Client: How does a binder grip a surface where long, positively charged side chains surround a few greasy ones? That is the problem at this site on the ribonuclease P protein component of Mycoplasmopsis pulmonis. My binder is a nanobody, and both chains are numbered sequentially.

Target: MKKIYHIRKNWEFQAIINSKRQVISKNLIFYYQRNNTFKIGVSIPKKFAGAVKRNFYKRQIMAILRDIQDLTNLEYKIVMIVRKNFMALDFLEKKKEIQKMLERFKNEKRK

Starting nanobody: EVQLVESGGGVVQPGGSLRLSCVASRILDDGDALAWYRQTPGNQRDWLATILDDIPDNYADSVKGRFTVSRDNAKNTVYLQMNSLRPEDTALYYCRDQVEGYWGQGTLVTVSS

The two are predicted to dock like this:
């Protein structure tokens, strides 16, 4: 089982956001760059929740990501930014929205 | 489905300014994401800027510092303020719904002496 590498450094988050390459849905924003090794970082805007809730939601998202087959086959670094509508979703809805967004991302990159 | 109508294009001298408008056919909210693109003949549409409620506005390097986006929710309108215009900014300018992928019809900007 492949390990998911995380983007942790602020400069790397900013570099990926500054690439200006974006995919946007009602619930999520992906910024991305090509990379030989899959990496993902999760950002929850401070205006949506205090630190305790943000850490809880990040743990939920990481749990969802660990269950996704073949995720580490993506040759990209991704910054996932949650949107306001995502915050109101329950766990299963969050999972479905993340899966849908990843499928949209894969389809757009395949061309 | 949303309809987007751009306006405000025209002819302007180098160094001049224009403000483009994009009016949406429905009420815009926090879940929307509108963007500006431009296109020259024979080329793909180039992304310029995206307006999101969630994060600070994001700009292509070619226009950063010269162009500013803004939003007026009361009028269901987003704007592109273009300053310090150059001949290479001559293009057809489009508004796009980034969530659903719908385009406006475009508005022509010509920057020439």
């Amino acid at each position: 089982m492949k390990k998911i590498y995380h983007i942790r450094k602020n400069w790397e988050f900013q570099a990926i956001i500054n690439s200006k390459r974006q995919v946007i849905s009602k619930n999520l924003i992906f910024y991305y760059q090509r990379n030989n090794t899959f990496k993902i970082g999760v950002s929850i805007p401070k205006k949506f929740a205090g630190a305790v809730k943000r850490n809880f939601y990040k743990r939920q998202i990481m749990a969802i990501l660990r269950d996704i087959q073949d995720l580490t086959n993506l040759e990209y670094k991704i910054v996932m930014i949650v949107r306001k509508n995502f915050m109101a979703l329950d766990f299963l809805e969050k999972k479905k929205e993340i899966q849908k967004m990843l499928e949209r991302f894969k389809n757009e990159k395949r061309k | 489905e949303v309809q987007l109508v751009e306006s405000g294009g025209g002819v302007v001298q180098p160094g001049g300014s224009l403000r483009l408008s994009c009016v949406a056919s429905r009420i815009l909210d926090d879940g929307d994401a509108l963007a500006w693109y431009r296109q020259t003949p024979g080329n793909q549409r180039d992304w310029l800027a995206t307006i999101l409620d969630d994060i600070p506005d994001n700009y292509a390097d070619s226009v950063k510092g010269r162009f500013t986006v803004s939003r007026d929710n009361a009028k269901n309108t987003v704007y592109l303020q273009m300053n310090s215009l150059r001949p290479e900014d001559t293009a057809l300018y489009y508004c796009r719904d980034q969530v659903e992928g719908y385009w406006g019809q475009g508005t022509l900007v010509t920057v020439s002496s």

Consultant: It has to cover the hydrophobic groups without stranding charges away from water. All structures and binding outcomes here are computed, not measured.

Client: The first mutant changes binder glycine 31 to lysine, in CDR1. The glycine's backbone hydrogen-bonds to target Arg83. What happens to affinity?

Consultant: Predicted affinity rises, so this becomes the working design. Lys31 keeps that bond and reaches target Lys26 and Asn85. Its long side chain probably adds enough contact to offset the nearby like charges.

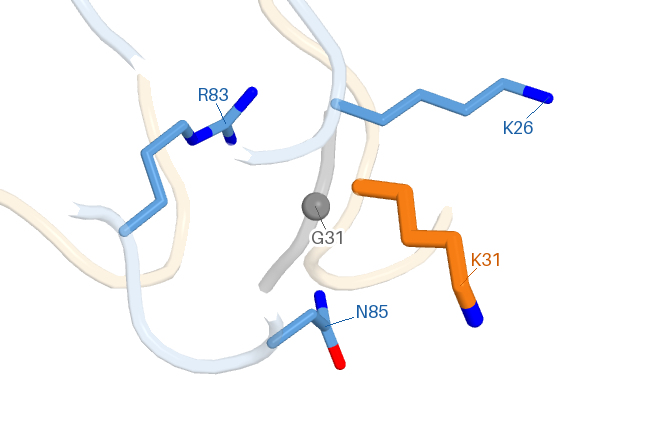
Glycine 31 to lysine near target Lys26, Arg83 and Asn85, with the old residue gray, the new orange and the target's residues blue. Each close-up shows one of several predicted models, with close polar atoms joined by dashes; the text counts only contacts that most of the models share.

Client: Next door, binder Asp30 also bonds to target Arg83 through its backbone. Rank aspartate 30 to glutamate against the working design.

Consultant: The working design is predicted to bind more strongly. Glu30 keeps the bond and meets target Lys84, but binder Asp54 loses Lys84 and binder Lys31 loses target Lys26. The longer acid may unsettle its neighbours.

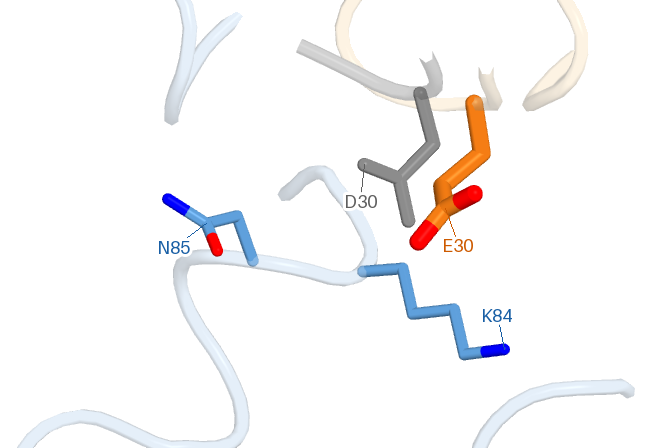
Aspartate 30 to glutamate, with target Lys84 and Asn85.

Client: Binder Asp54, in CDR2, forms a salt bridge with target Arg83 and bonds to Lys47 and Lys84. Binder Val99, in CDR3, touches target Ser25, Lys26 and Arg104. How do aspartate 54 to phenylalanine and valine 99 to tyrosine together change affinity?

Consultant: They probably lower it sharply. No reliable complex emerges. Losing the salt bridge is a plausible cause, but either aromatic ring could also be too bulky.

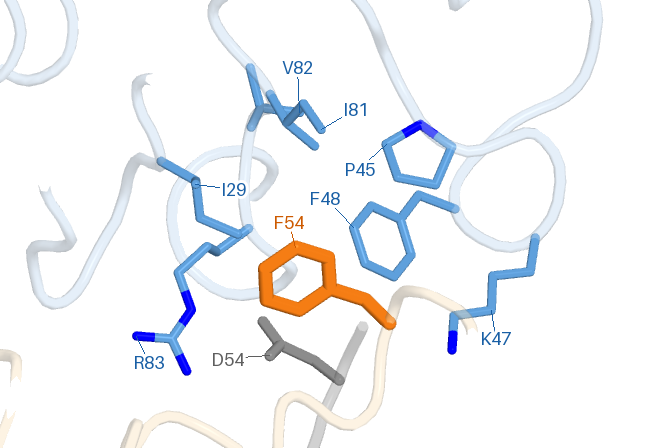
Aspartate 54 to phenylalanine, laid onto the earlier design's pose, near target Lys47, Phe48 and Arg83.

Client: Binder Leu28, in CDR1, has no lasting contact with the target. Is binding worse after leucine 28 to phenylalanine?

Consultant: Yes, it is predicted to be worse. Phe28 makes no lasting contact either, and binder Asp54 slips off target Lys84. The effect is presumably indirect, and the contacts do not really explain it.

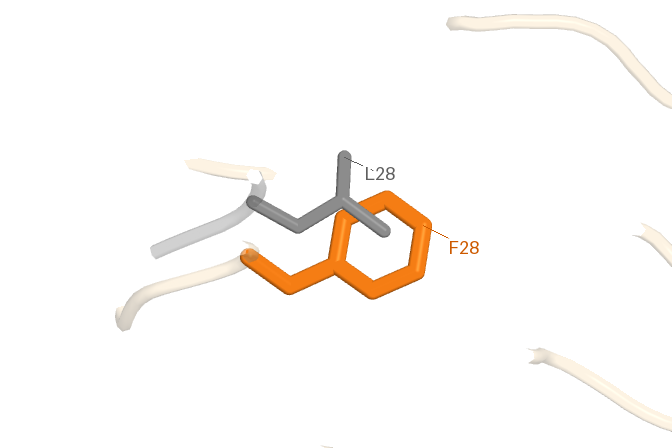
Leucine 28 to phenylalanine, with no target residue close enough to draw.

Client: Binder Ile55, in CDR2, rests against target Ile29 and Phe48. Tell me whether isoleucine 55 to glutamate leaves binding better or worse.

Consultant: Worse, in the prediction. Glu55 only grazes target Ile29, Pro45, Lys47 and Ile81. An acid likely suits this greasy patch poorly, however positive the surroundings.

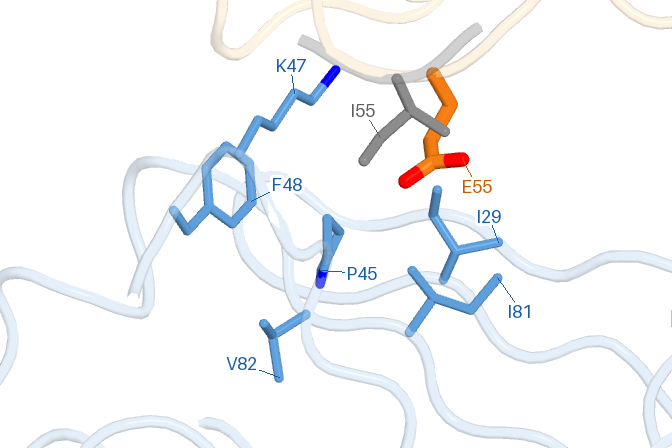
Isoleucine 55 to glutamate, with target Ile29, Pro45, Lys47, Phe48 and Ile81.

Client: Binder Asp32 is another CDR1 residue whose backbone bonds to target Arg83. What happens with aspartate 32 to glutamine?

Consultant: Computed affinity falls. Gln32 keeps its bond, but binder Lys31 loses its own to Arg83. The aspartate may help shape the loop, or supply useful negative charge.

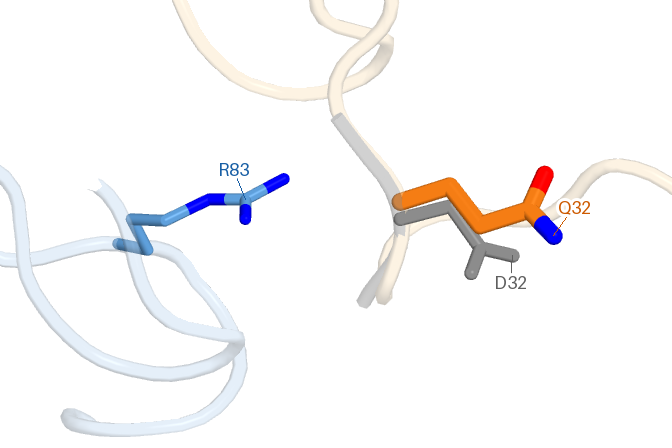
Aspartate 32 to glutamine, with target Arg83.

Client: Binder Ala33 sits against target Ile24. Which binds more strongly, the alanine 33 to glycine mutant or the working design?

Consultant: The working design, by a wide predicted margin. The mutant yields no trustworthy binding arrangement. Glycine removes a methyl group and frees the backbone, so it may cost both a hydrophobic contact and loop order.

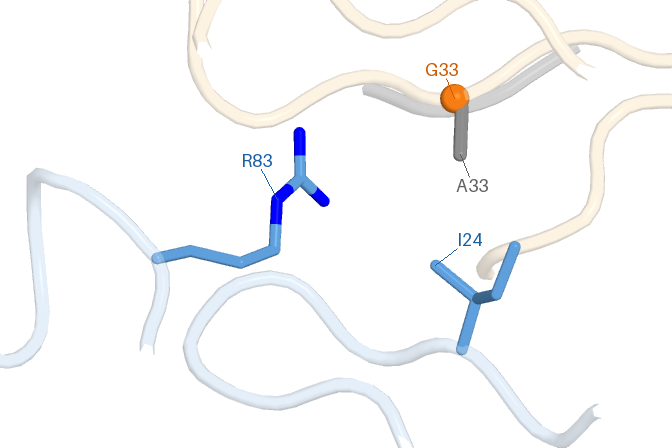
Alanine 33 to glycine, with target Ile24 and Arg83.

Client: In CDR2, binder Leu52 just brushes target Ile24, Ile29 and Arg83, while binder Asn58 brushes target Ile17, Lys20 and Tyr31. How do leucine 52 to tyrosine and asparagine 58 to serine change affinity?

Consultant: They probably raise it, and both join Lys31 in the working design. Tyr52 lies firmly against target Ile24, Ile29 and Arg83, while Ser58 only skims target Gln22 and Tyr31. A broad ring plausibly fills the space between isoleucines and arginine, though this mutant cannot divide the credit.

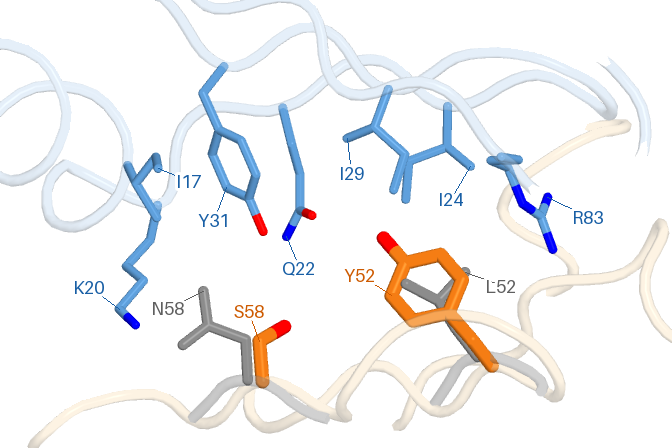
Leucine 52 to tyrosine and asparagine 58 to serine, with target Gln22, Ile24, Ile29, Tyr31 and Arg83.

Client: Binder Lys31 touches target Lys26 and Asn85, and Tyr52 has those three contacts. Is binding worse after lysine 31 to serine with tyrosine 52 to alanine?

Consultant: Yes, modelled binding is weaker. Ser31 offers only a backbone bond to target Arg83, and Ala52 hardly reaches that arginine. Both swaps give up contact surface, so either may contribute.

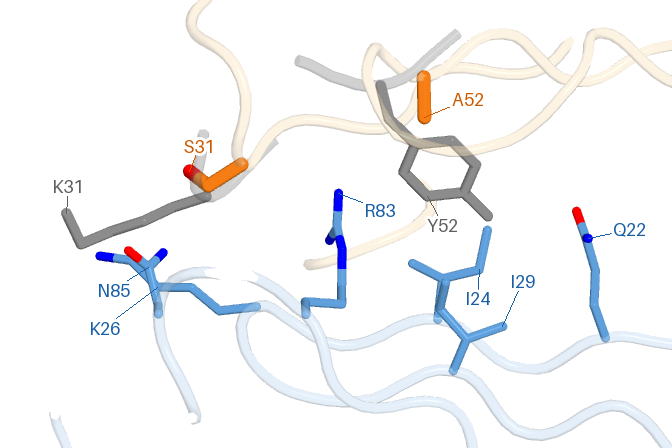
Lysine 31 to serine and tyrosine 52 to alanine, with target Ile24, Lys26, Ile29, Arg83 and Asn85.

Client: Binder Gln98, in CDR3, touches target Ile24 and makes a backbone bond to Arg104. Does glutamine 98 to methionine, with tyrosine 52 to alanine at the same isoleucine, leave binding better or worse?

Consultant: The prediction is worse. Met98 keeps the glutamine's contacts and adds target Gln22, but Ala52 leaves both isoleucines. The lost ring may outweigh any gain, and methionine's own effect is unknown.

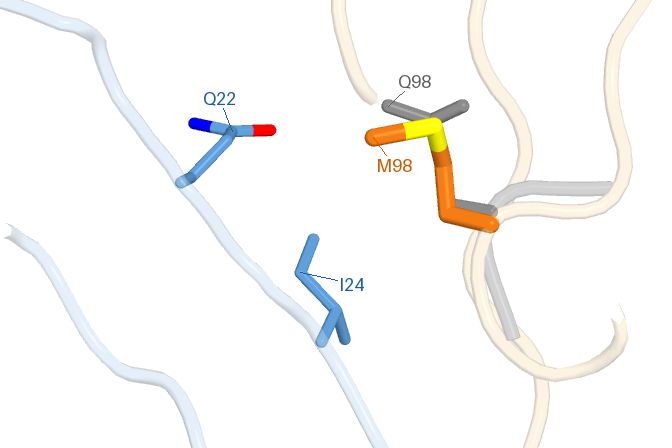
Glutamine 98 to methionine, with target Gln22 and Ile24.

Client: Binder Asp54 engages target Arg83 and Lys84, while binder Tyr59, in CDR2, lightly touches target Lys20. What happens with aspartate 54 to serine plus tyrosine 59 to tryptophan?

Consultant: Predicted affinity falls steeply. Ser54 contacts target Lys47 and Phe48 instead, and Trp59 finds no stable partner. The missing salt bridge is again a suspect, though again a second swap comes with it.

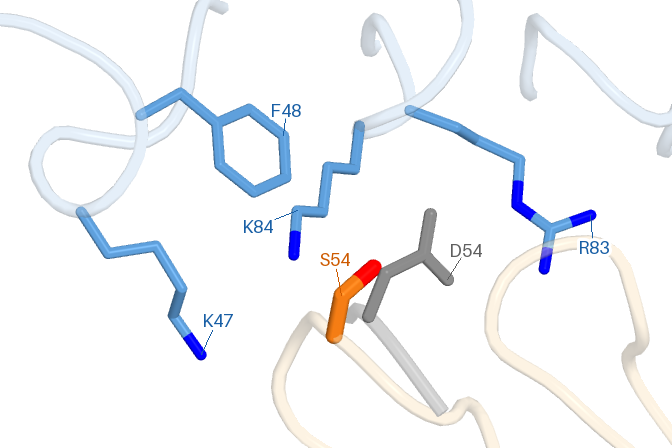
Aspartate 54 to serine, with target Lys47, Phe48, Arg83 and Lys84.

Client: Binder Val99 touches target Ser25 and bonds to Arg104 through its backbone; binder Lys31 meets target Lys26 and Asn85. Rank valine 99 to glutamine plus lysine 31 to serine against the working design.

Consultant: The working design is expected to bind far more strongly. The mutant has no dependable modelled complex. Ser31 still allowed one when paired with Ala52, which hints that compact valine matters, without proving it.

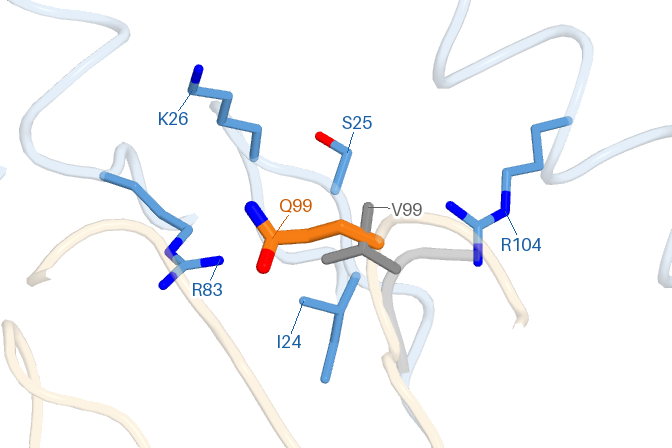
Valine 99 to glutamine, with target Ser25, Lys26 and Arg104.

Client: Back to binder Tyr52, on the target's isoleucines and Arg83, and binder Lys31, beside target Lys26 and Asn85. How does tyrosine 52 to isoleucine with lysine 31 to serine change affinity?

Consultant: It probably lowers it. Ile52 retains all three partners, whereas Ser31 loses both of the lysine's and makes a backbone bond to Arg83. That may implicate the serine, although isoleucine also offers less surface than a ring.

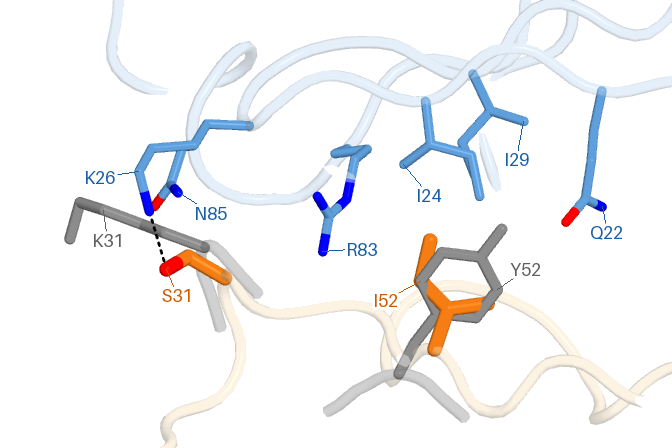
Tyrosine 52 to isoleucine and lysine 31 to serine, with target Ile24, Lys26, Ile29, Arg83 and Asn85.

Client: Binder Asp32 has its backbone bond to target Arg83, and binder Ser58 skims target Gln22 and Tyr31. Is binding worse after aspartate 32 to methionine and serine 58 to glutamine?

Consultant: Yes, much worse in the prediction. Met32 keeps the bond and Gln58 grazes target Ile17 and Tyr31, but binder Ala33 comes off target Ile24. A disturbed CDR1 would fit the earlier result at position 32, though Gln58 may share the blame.

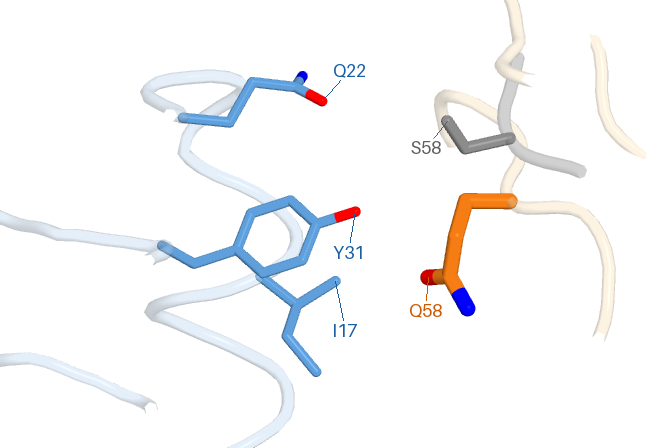
Serine 58 to glutamine, with target Ile17, Gln22 and Tyr31.

Client: Binder Ile55 now contacts target Ile29, Phe48 and Arg83, and binder Lys31 still meets target Lys26 and Asn85. Tell me whether isoleucine 55 to leucine with lysine 31 to tyrosine is better or worse.

Consultant: Far worse, as computed. The binder's new Tyr31 keeps the lysine's partners, but Leu55 trades target Ile29 and Arg83 for Pro45, and binder Ala33 loses target Ile24. Shape may matter as well as greasiness at 55, but neither swap is isolated.

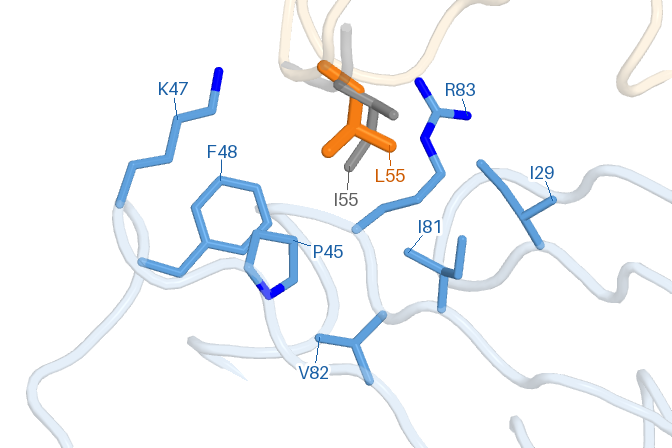
Isoleucine 55 to leucine, with target Ile29, Pro45, Phe48 and Arg83.

Client: What happens with tyrosine 52 to alanine alone, at the binder's contact with target Ile24, Ile29 and Arg83?

Consultant: Predicted affinity falls. Ala52 keeps just a faint touch on Arg83, and binder Ile55 loses target Phe48. This isolates the tyrosine's advantage over alanine, probably its coverage of the hydrophobic patch.

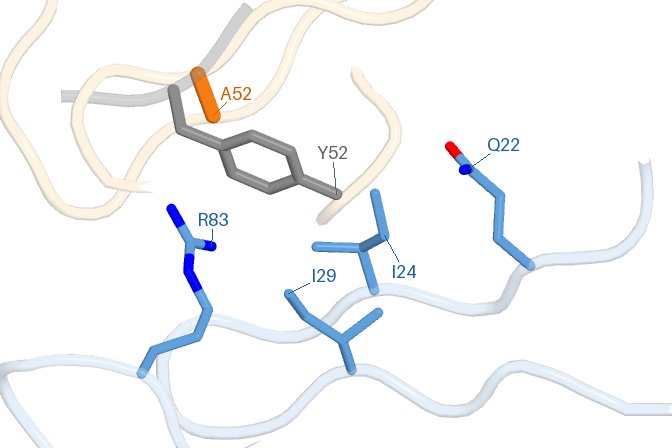
Tyrosine 52 to alanine, with target Gln22, Ile24, Ile29 and Arg83.

Client: Take that same binder tyrosine, and Ser58 with its light touch on target Gln22 and Tyr31. Rank tyrosine 52 to aspartate plus serine 58 to asparagine against the working design.

Consultant: The working design is predicted to be far stronger. Asp52 gains a salt bridge to target Arg83, and Asn58 a hydrogen bond to Gln22. However, Asp52 abandons the isoleucines, and binder Asp30 and Asp32 lose their backbone bonds to Arg83. The new charge pair apparently cannot repay those losses.

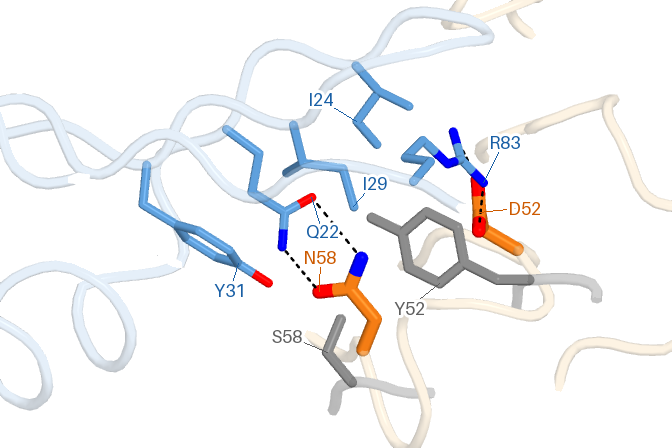
Tyrosine 52 to aspartate and serine 58 to asparagine, with target Gln22, Ile24, Ile29, Tyr31 and Arg83.

Client: Which design comes out best overall?

Consultant: The one carrying glycine 31 to lysine, leucine 52 to tyrosine and asparagine 58 to serine. Its predicted binding is far better than the start's, with moderate confidence in the interface.

Final nanobody: EVQLVESGGGVVQPGGSLRLSCVASRILDDKDALAWYRQTPGNQRDWLATIYDDIPDSYADSVKGRFTVSRDNAKNTVYLQMNSLRPEDTALYYCRDQVEGYWGQGTLVTVSS

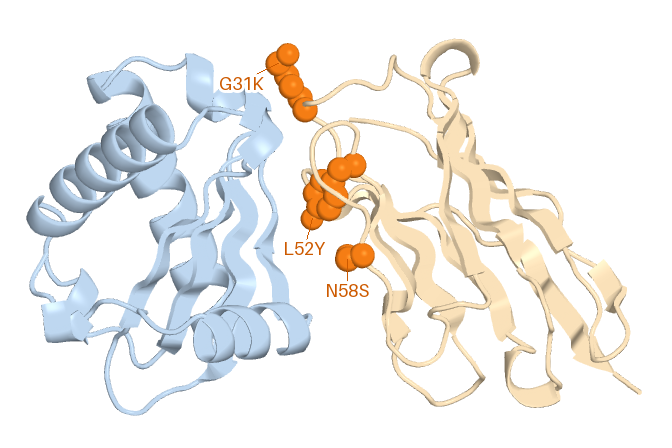
The whole final complex, with the target pale blue, the binder pale orange and the side chains that differ from the start as orange spheres.

Client: So what does this target want from a binder?

Consultant: The predictions favor building around target Arg83, with backbone bonds from binder Asp30 and Asp32 and a salt bridge from Asp54. They favor hydrophobic cover for target Ile24, Ile29 and Phe48, supplied by a small Ala33, a broad ring at 52 and a branched Ile55. At the edges, they favor lysine at 31, reaching target Lys26 and Asn85, and keeping Gln98 and Val99, whose backbones bond to target Arg104. The cases for Asp54, Ser58 and the CDR3 residues rest on paired swaps and are less certain.

They disfavor shrinking 33 or 52 to glycine or alanine, lengthening Asp30, neutralizing Asp32 and enlarging Leu28 to a ring. Despite all the target's positive charge, they also disfavor putting acids against its hydrophobic patch.